# Tuning a minibinder against endoribonuclease YbeY

The residue to look at first is a glutamate on one of the target's strands, which meets an arginine, a lysine and a phenylalanine of the starting binder all at once. The target is endoribonuclease YbeY from Actinomycetota, and its partner is a 94-residue minibinder. All structures and binding outcomes here are computed predictions, not measurements.

Target sequence: MPEGNSKKIVVISNLLEKTLDADDATYIDVIDKRSGKNSEISLRSLEEFAKKIVEETAPKKRPLEMNVILLDPEEISALNERYLSKSGPTDVLAFPIDDPDGETDDSIYLMGDVCICPEVAARQAKEKGLNFEDEIALLLTHGILHLLGYDHYEESAEVEMKKMERILTQRYVKHLRDNDV

Starting binder: MARIFIYREGVTVKIRILDLDEVREIKDRVLERLEKRGIDVEDEIDDIDYKVTPRGSGILRFKLENRELAKEIVELTIEEMEKFGVDEYEVIEL

The two are predicted to dock like this:
Amino acid sequence: MPEGNSKKIVVISNLLEKTLDADDATYIDVIDKRSGKNSEISLRSLEEFAKKIVEETAPKKRPLEMNVILLDPEEISALNERYLSKSGPTDVLAFPIDDPDGETDDSIYLMGDVCICPEVAARQAKEKGLNFEDEIALLLTHGILHLLGYDHYEESAEVEMKKMERILTQRYVKHLRDNDV
Amino acid sequence: MARIFIYREGVTVKIRILDLDEVREIKDRVLERLEKRGIDVEDEIDDIDYKVTPRGSGILRFKLENRELAKEIVELTIEEMEKFGVDEYEVIEL
Repeated sequence: MPEGNSKKIVVISNLLEKTLDADDATYIDVIDKRSGKNSEISLRSLEEFAKKIVEETAPKKRPLEMNVILLDPEEISALNERYLSKSGPTDVLAFPIDDPDGETDDSIYLMGDVCICPEVAARQAKEKGLNFEDEIALLLTHGILHLLGYDHYEESAEVEMKKMERILTQRYVKHLRDNDV
Repeated sequence: MARIFIYREGVTVKIRILDLDEVREIKDRVLERLEKRGIDVEDEIDDIDYKVTPRGSGILRFKLENRELAKEIVELTIEEMEKFGVDEYEVIEL
């Protein structure tokens, strides 16, 4: 039964070949659940971009885990309506899991999930005359900061958060732009 | 896919695409099987927490300090989550 045996052994062996040690204790996974059009975004480049943002912005708790999830407009619209009581597709949603300031004794900080709809993002970037990769990078940075509790509680904090989003995005976005061939 | 972290103070399992009843069943079956192995779960495990996120990820956390028991918990959790069709996982030992 190769699948039964290989499921237990192969998955563990593949993990052991990765650099998943205590020094690389930021675990980010990019999951593409869209039914098509995957060629416009490098999942690995998104992972590396998110890791750079998290390394600069997250509390020093390690190990740390989060997901980036790419969704079609219908699926992100359903999440938006179900959990935020808003209608229509949106470009980004953030779903925190652990409190960034919390006292979890588990030693593993589960940041949460950032859901992005690249189709909505592409339309918004085109309407604004912006580069698609720049828009995706900004949305992901925005989602990560929301997972970390950089919410817009006060107008002065909102201005500083948006400035931070732009600076962080511009600092690291080249990893996304330079993957075009 | 599931991601399983083993560390000195416990085990955390994140399992995609389960509901709360399924996460609870995995927890209950793991505890039942540990008891059948003669382990006093109430004494050996300091705390257990479980929940489901809005995206449908199941979170199961065991707080304990016994490293050999943590490995048994991981083994049993893998076997129980496979019954729900979760057969890809990463195990990260810290």

That glutamate is target E65. The site also offers the acids D29, D98 and D113, mixed with nonpolar surface from Y27, F95, I108 and L110. Each variant is made from, and compared with, the best binder so far, which I call the working design. Replacements always refer to the binder.

## 1. L94M

By the model's reckoning, the L94M variant binds about as well as the working design. The binder's terminal leucine rests against target P63, and methionine keeps that contact while also reaching target A22. The extra reach brings no clear benefit, so leucine stays.

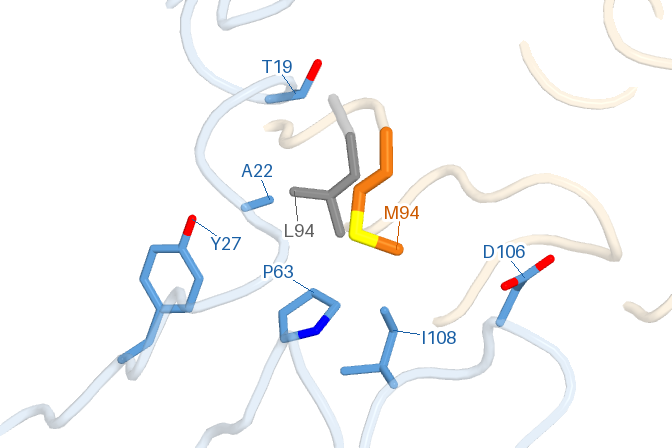
L94M near target A22 and P63, with the old side chain gray, the new one orange and target residues blue. The close-ups each come from a single predicted structure, whose polar contacts are dashed; the text follows the consensus of the predictions, so the two can differ.

## 2. P54K

Introduced into this binder, P54K is a predicted setback for binding. The loop proline sits against the aromatic rings of target Y83 and F95, while the lysine variant cannot be placed reliably. A compact, rigid ring probably suits this patch better than a flexible, charged chain. Proline is kept.

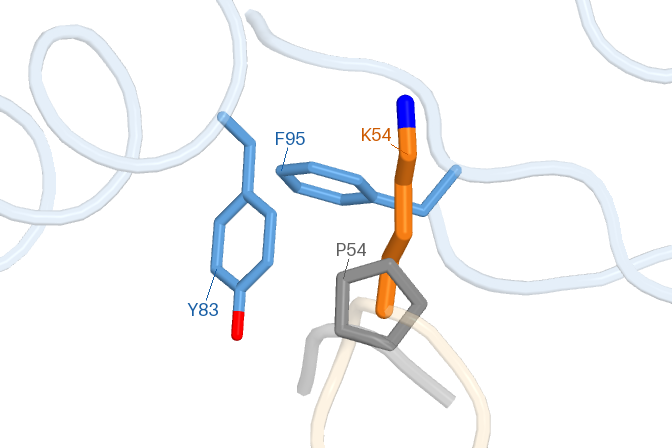
P54K laid onto the working design's pose, beside target Y83 and F95.

## 3. T12R

Relative to the working design, T12R weakens the modelled association. Threonine, on the binder's second strand, lies against target I108. The variant gives no trustworthy pose, but arginine may simply be too long for this spot, even with target acids nearby. Threonine remains.

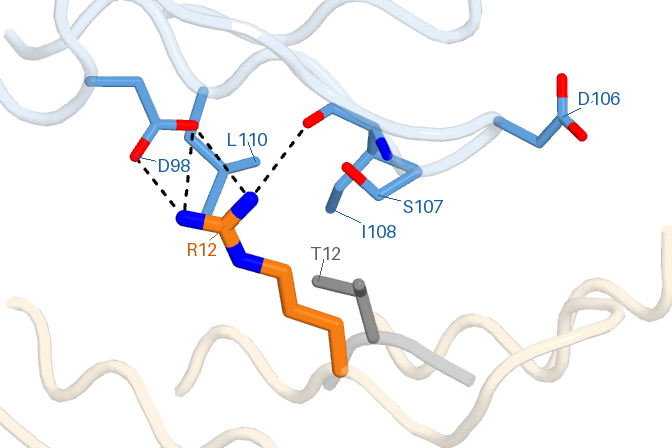
T12R with target D98, D106, I108 and L110.

## 4. F5N and I92V

The variant with F5N and I92V is computed to be a weaker binder and is set aside. Binder F5, on the first strand, touches target Y27, E65 and I108, and binder I92, on the fifth, leans on the same tyrosine. The new arrangement is uncertain. Both replacements remove nonpolar surface, so either could be responsible.

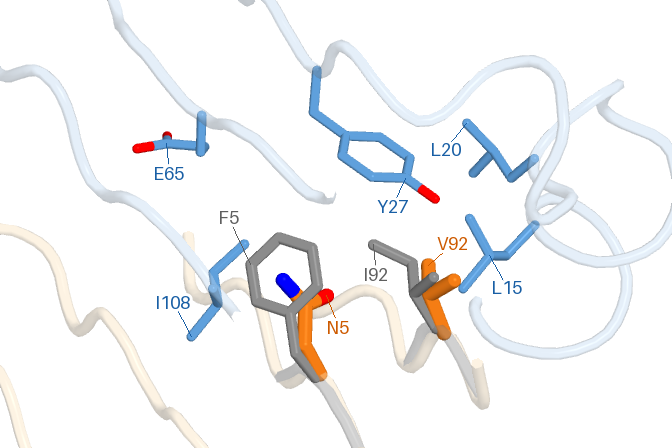
F5N and I92V overlaid on the working design's pose, with target Y27, E65 and I108.

## 5. Y7N

In this binder, Y7N is expected to hurt binding. The first-strand tyrosine lies along target loop residues D106 and S107. Asparagine has no dependable placement, and it is presumably too small to cover the loop as the ring does. Tyrosine stays.

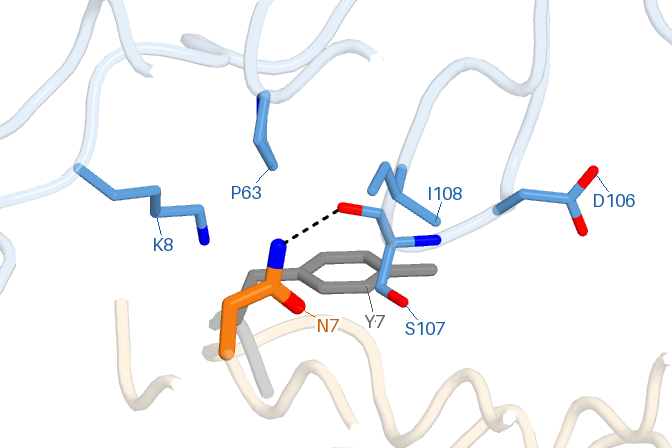
Y7N beside target D106, S107 and I108.

## 6. K51V, K63N and E90I

Together, K51V, K63N and E90I greatly weaken the predicted association, and none is kept. Binder K63, on the fourth strand, forms a salt bridge with target D105. Binder K51, on the third, only grazes target I97 and D98, as binder E90 on the fifth grazes target V11. Losing the salt bridge is a tempting explanation, but with simultaneous changes and no reliable pose, the blame cannot be assigned.

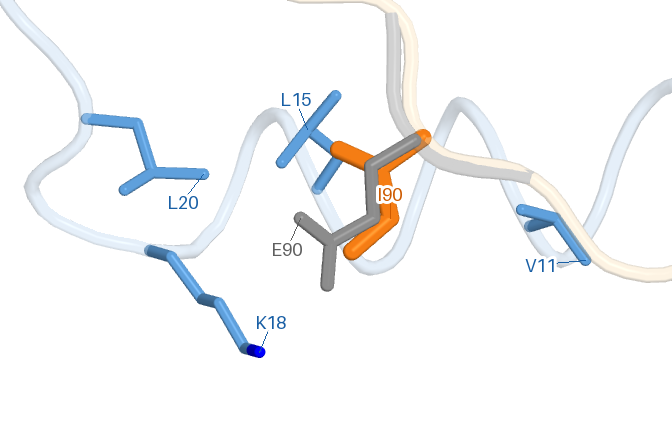
E90I laid onto the working design's pose, near target V11, L15, K18 and L20.

## 7. E90M

The model rates the E90M variant a weaker binder than the working design, so glutamate stays. That side chain hardly reaches target V11, and the methionine variant has no settled pose, leaving the loss unexplained by contacts. It does suggest that a nonpolar residue here could have contributed to the previous result.

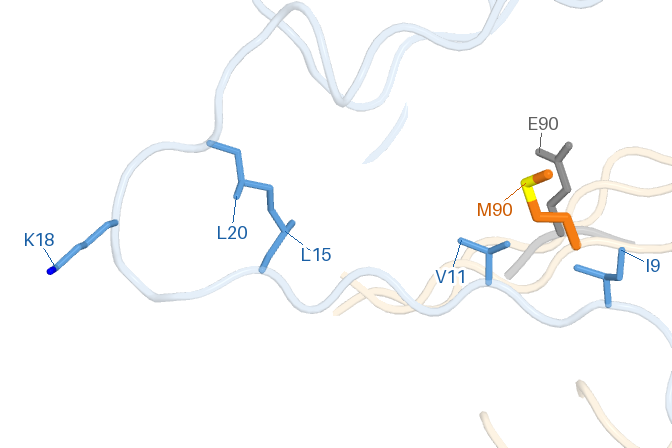
E90M with target I9, V11, L15 and K18.

## 8. E9S and I17D

Introduced together, E9S and I17D are a predicted improvement for binding. Both sit in binder loops. Glutamate at position 9 only brushes target D105, whereas serine hydrogen-bonds to target D106 through both backbone and side chain. At position 17, a glancing contact with target K33 becomes a salt bridge. Binder R8 also gains a backbone hydrogen bond to target D106, and binder I59 now touches target I97.

Removing an acid beside an acidic loop and adding one beside a lysine both make chemical sense, though their shares cannot be separated. Both enter the working design.

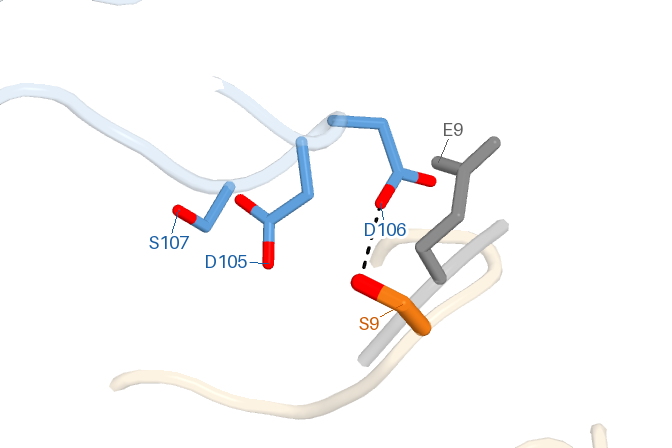
E9S beside target D105, D106 and S107.

## 9. R8Y

Compared with the updated working design, R8Y weakens the computed association. The loop arginine's backbone bonds to target D106, but tyrosine makes no lasting contact. The binder also shifts, and its S9 loses its own backbone bond to that aspartate. Arginine is retained; its charge may help hold this turn against the acidic target loop.

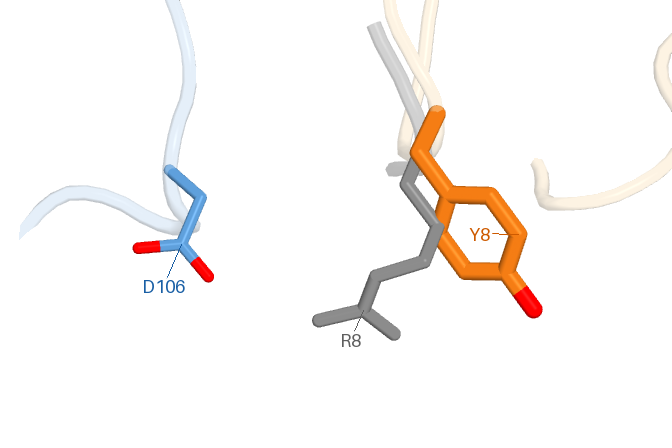
R8Y next to target D106.

## 10. R8L and R16K

By the model's estimate, the variant with R8L and R16K is a far weaker binder, and it is dropped. Beforehand, binder R8 bonds to target D106, and binder R16, on the second strand, rests on target I31. Neither new residue can be located with confidence. Leucine, like tyrosine, removes the charge at position 8, but R16K may add to the damage.

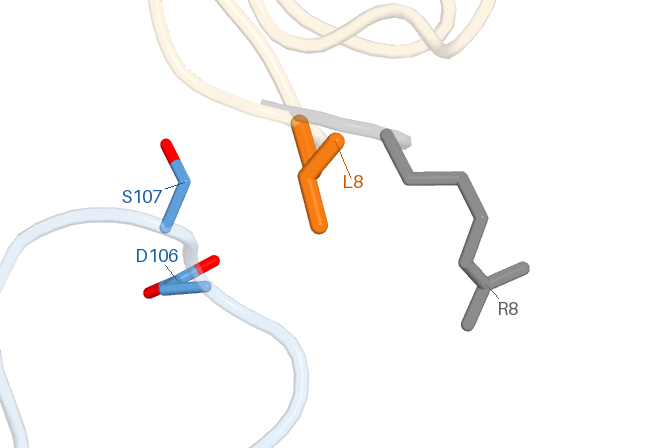
R8L with target D106 and S107.

## 11. E82K

Placed in this binder, E82K is a setback for predicted binding. The position lies on the second helix, and neither glutamate nor lysine holds a steady contact with the target in this comparison. The contacts offer no explanation, and glutamate stays.

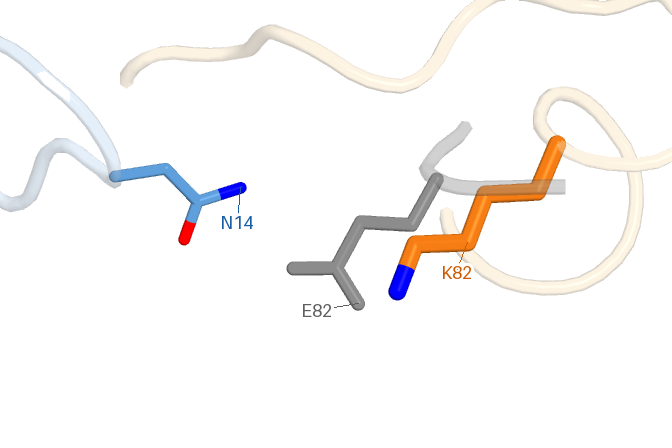
E82K shown with target N14.

## 12. F5K and K63A

Against the working design, F5K with K63A sharply weakens the modelled association, so neither is kept. Binder F5 now nestles among target Y27, P63 and I108, while binder K63 no longer has a stable partner. The variant's pose is unresolved. A charge in place of the packed ring is the likelier culprit, although the pairing prevents a firm conclusion.

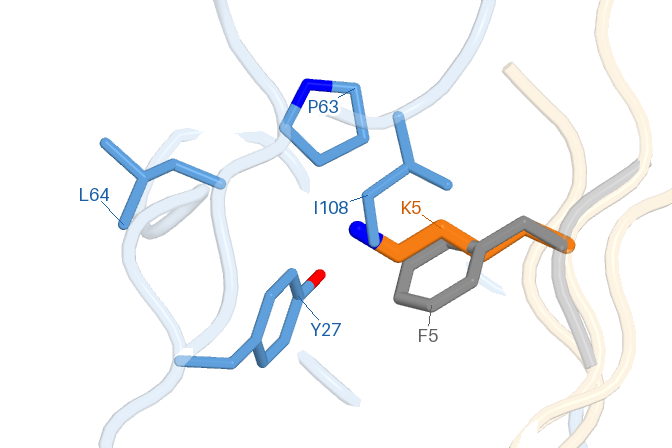
F5K overlaid on the working design's pose, among target Y27, P63 and I108.

## 13. R16M, Y89L and L94K

The variant carrying R16M, Y89L and L94K is predicted to be a stronger binder. Methionine takes over arginine's contact with target I31, and lysine takes over leucine's with target P63. On the fifth strand, Y89L gives up packing and a hydrogen bond to the backbone of target I12, leaving only a faint touch. Elsewhere, binder K14 gains a hydrogen bond to target N67, and binder R55 settles against target L79 and C115.

Methionine is a reasonable partner for isoleucine, but no single replacement can claim the gain. All three are carried forward.

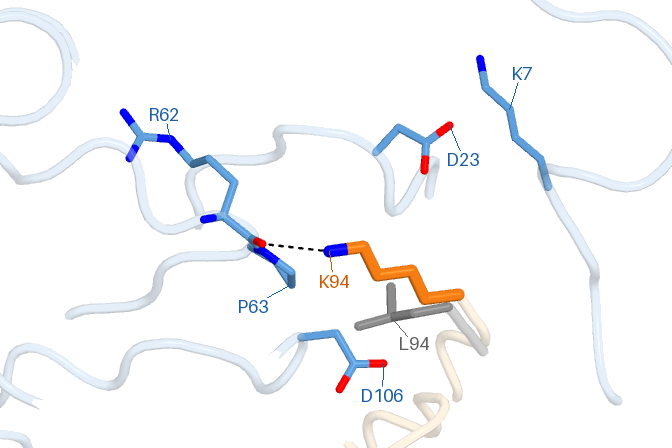
L94K near target D23, R62 and P63.

## 14. F5P and E75D

Introduced as a pair, F5P and E75D are a large setback for computed binding and are rejected. Binder E75, on the second helix, has no regular target contact, whereas binder F5 still meets target Y27, P63 and I108. No credible pose emerges. Suspicion falls mainly on proline, which removes the aromatic ring and tends to disrupt strands.

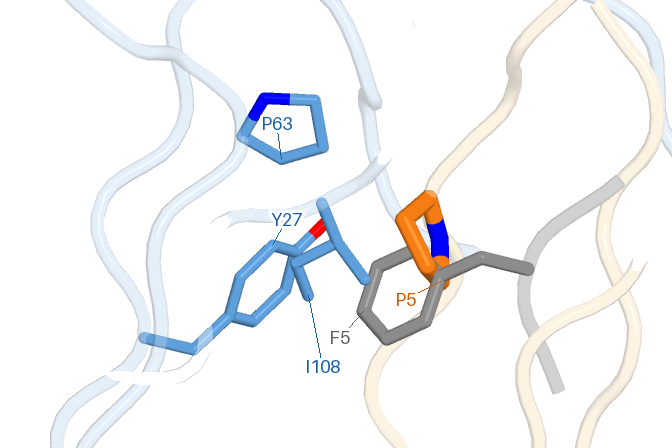
F5P laid onto the working design's pose, with target Y27, P63 and I108.

## 15. R55S

Relative to the working design, R55S strengthens the predicted association. The loop arginine stretches across target I69, L71, L79 and C115 and forms a salt bridge with target E75, but it also presses against the like charge of target K33. Serine instead tucks against target F95 and D113, hydrogen-bonding to the aspartate.

Relief of repulsion and the new bond plausibly outweigh the lost contacts, which include the bond from binder K14 to target N67. Serine joins the working design.

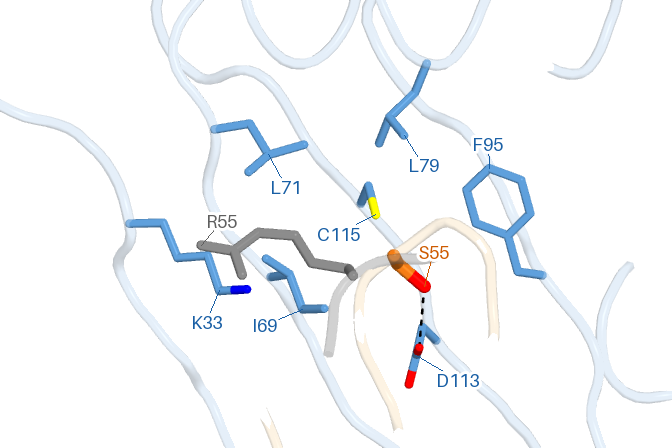
R55S with target K33, I69, L79, F95 and D113.

## 16. R3E, L89K and E90R

In the model, the variant with R3E, L89K and E90R is a weaker binder and is not adopted. Binder R3, on the first strand, touches target Y27 and forms salt bridges with target D29 and E65; glutamate confronts those acids with their own charge. The pose shifts, and binder R90 pairs with target D29, where the old glutamate only grazed target V11. Position 89 stays marginal.

Binder F5 moves from target P63 to E65, binder K14 gains a salt bridge to target D113, and binder S57 loses its bond to target N67. Charge reversal at position 3 is the most plausible cause, though it is not tested alone.

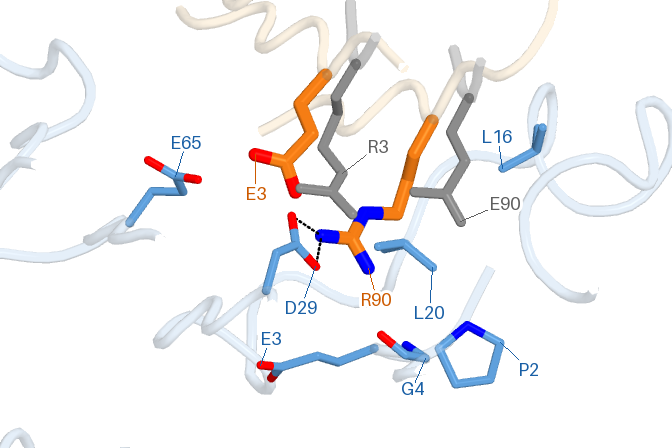
R3E and E90R with target L16, L20, D29 and E65.

## What this target wants

The best design is variant 15, which combines E9S, R16M, I17D, R55S, Y89L and L94K. It is predicted to bind far better than the start, with a confidently modelled interface.

Final binder: MARIFIYRSGVTVKIMDLDLDEVREIKDRVLERLEKRGIDVEDEIDDIDYKVTPSGSGILRFKLENRELAKEIVELTIEEMEKFGVDELEVIEK

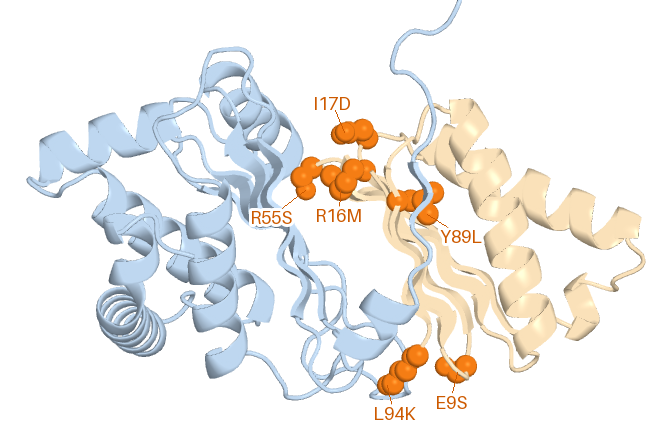
The final complex, with the target pale blue, the binder pale orange and side chains that differ from the start as orange spheres.

The predictions favor a binder sheet that covers the target's nonpolar surface. That means an aromatic ring at binder position 5 against target Y27, P63 and I108, supported by binder I92, with tyrosine at 7 and compact threonine at 12. Binder M16 covers target I31, binder I59 covers target I97 and L110, and binder P54 fits against target Y83 and F95.

Around this packing, the favored design matches charges: binder R3 with target D29 and E65, binder K14 with target E65, binder R61 with target D98, and binder D17 with target K33. Small serines at binder positions 9, 55 and 57 supply hydrogen bonds, the first to target D106 and the others to target D113. Binder V91 adds a backbone link to target V11.

The predictions argue against long basic side chains at binder positions 12 and 54, losing the arginine at 8, and, on evidence from combined replacements, removing the ring at 5 or placing an acid at 3. They also favor keeping binder E82 and E90, for reasons the contacts leave unclear. At position 55, they prefer a small hydrogen-bonding residue to a long one that brings a positive charge up against target K33.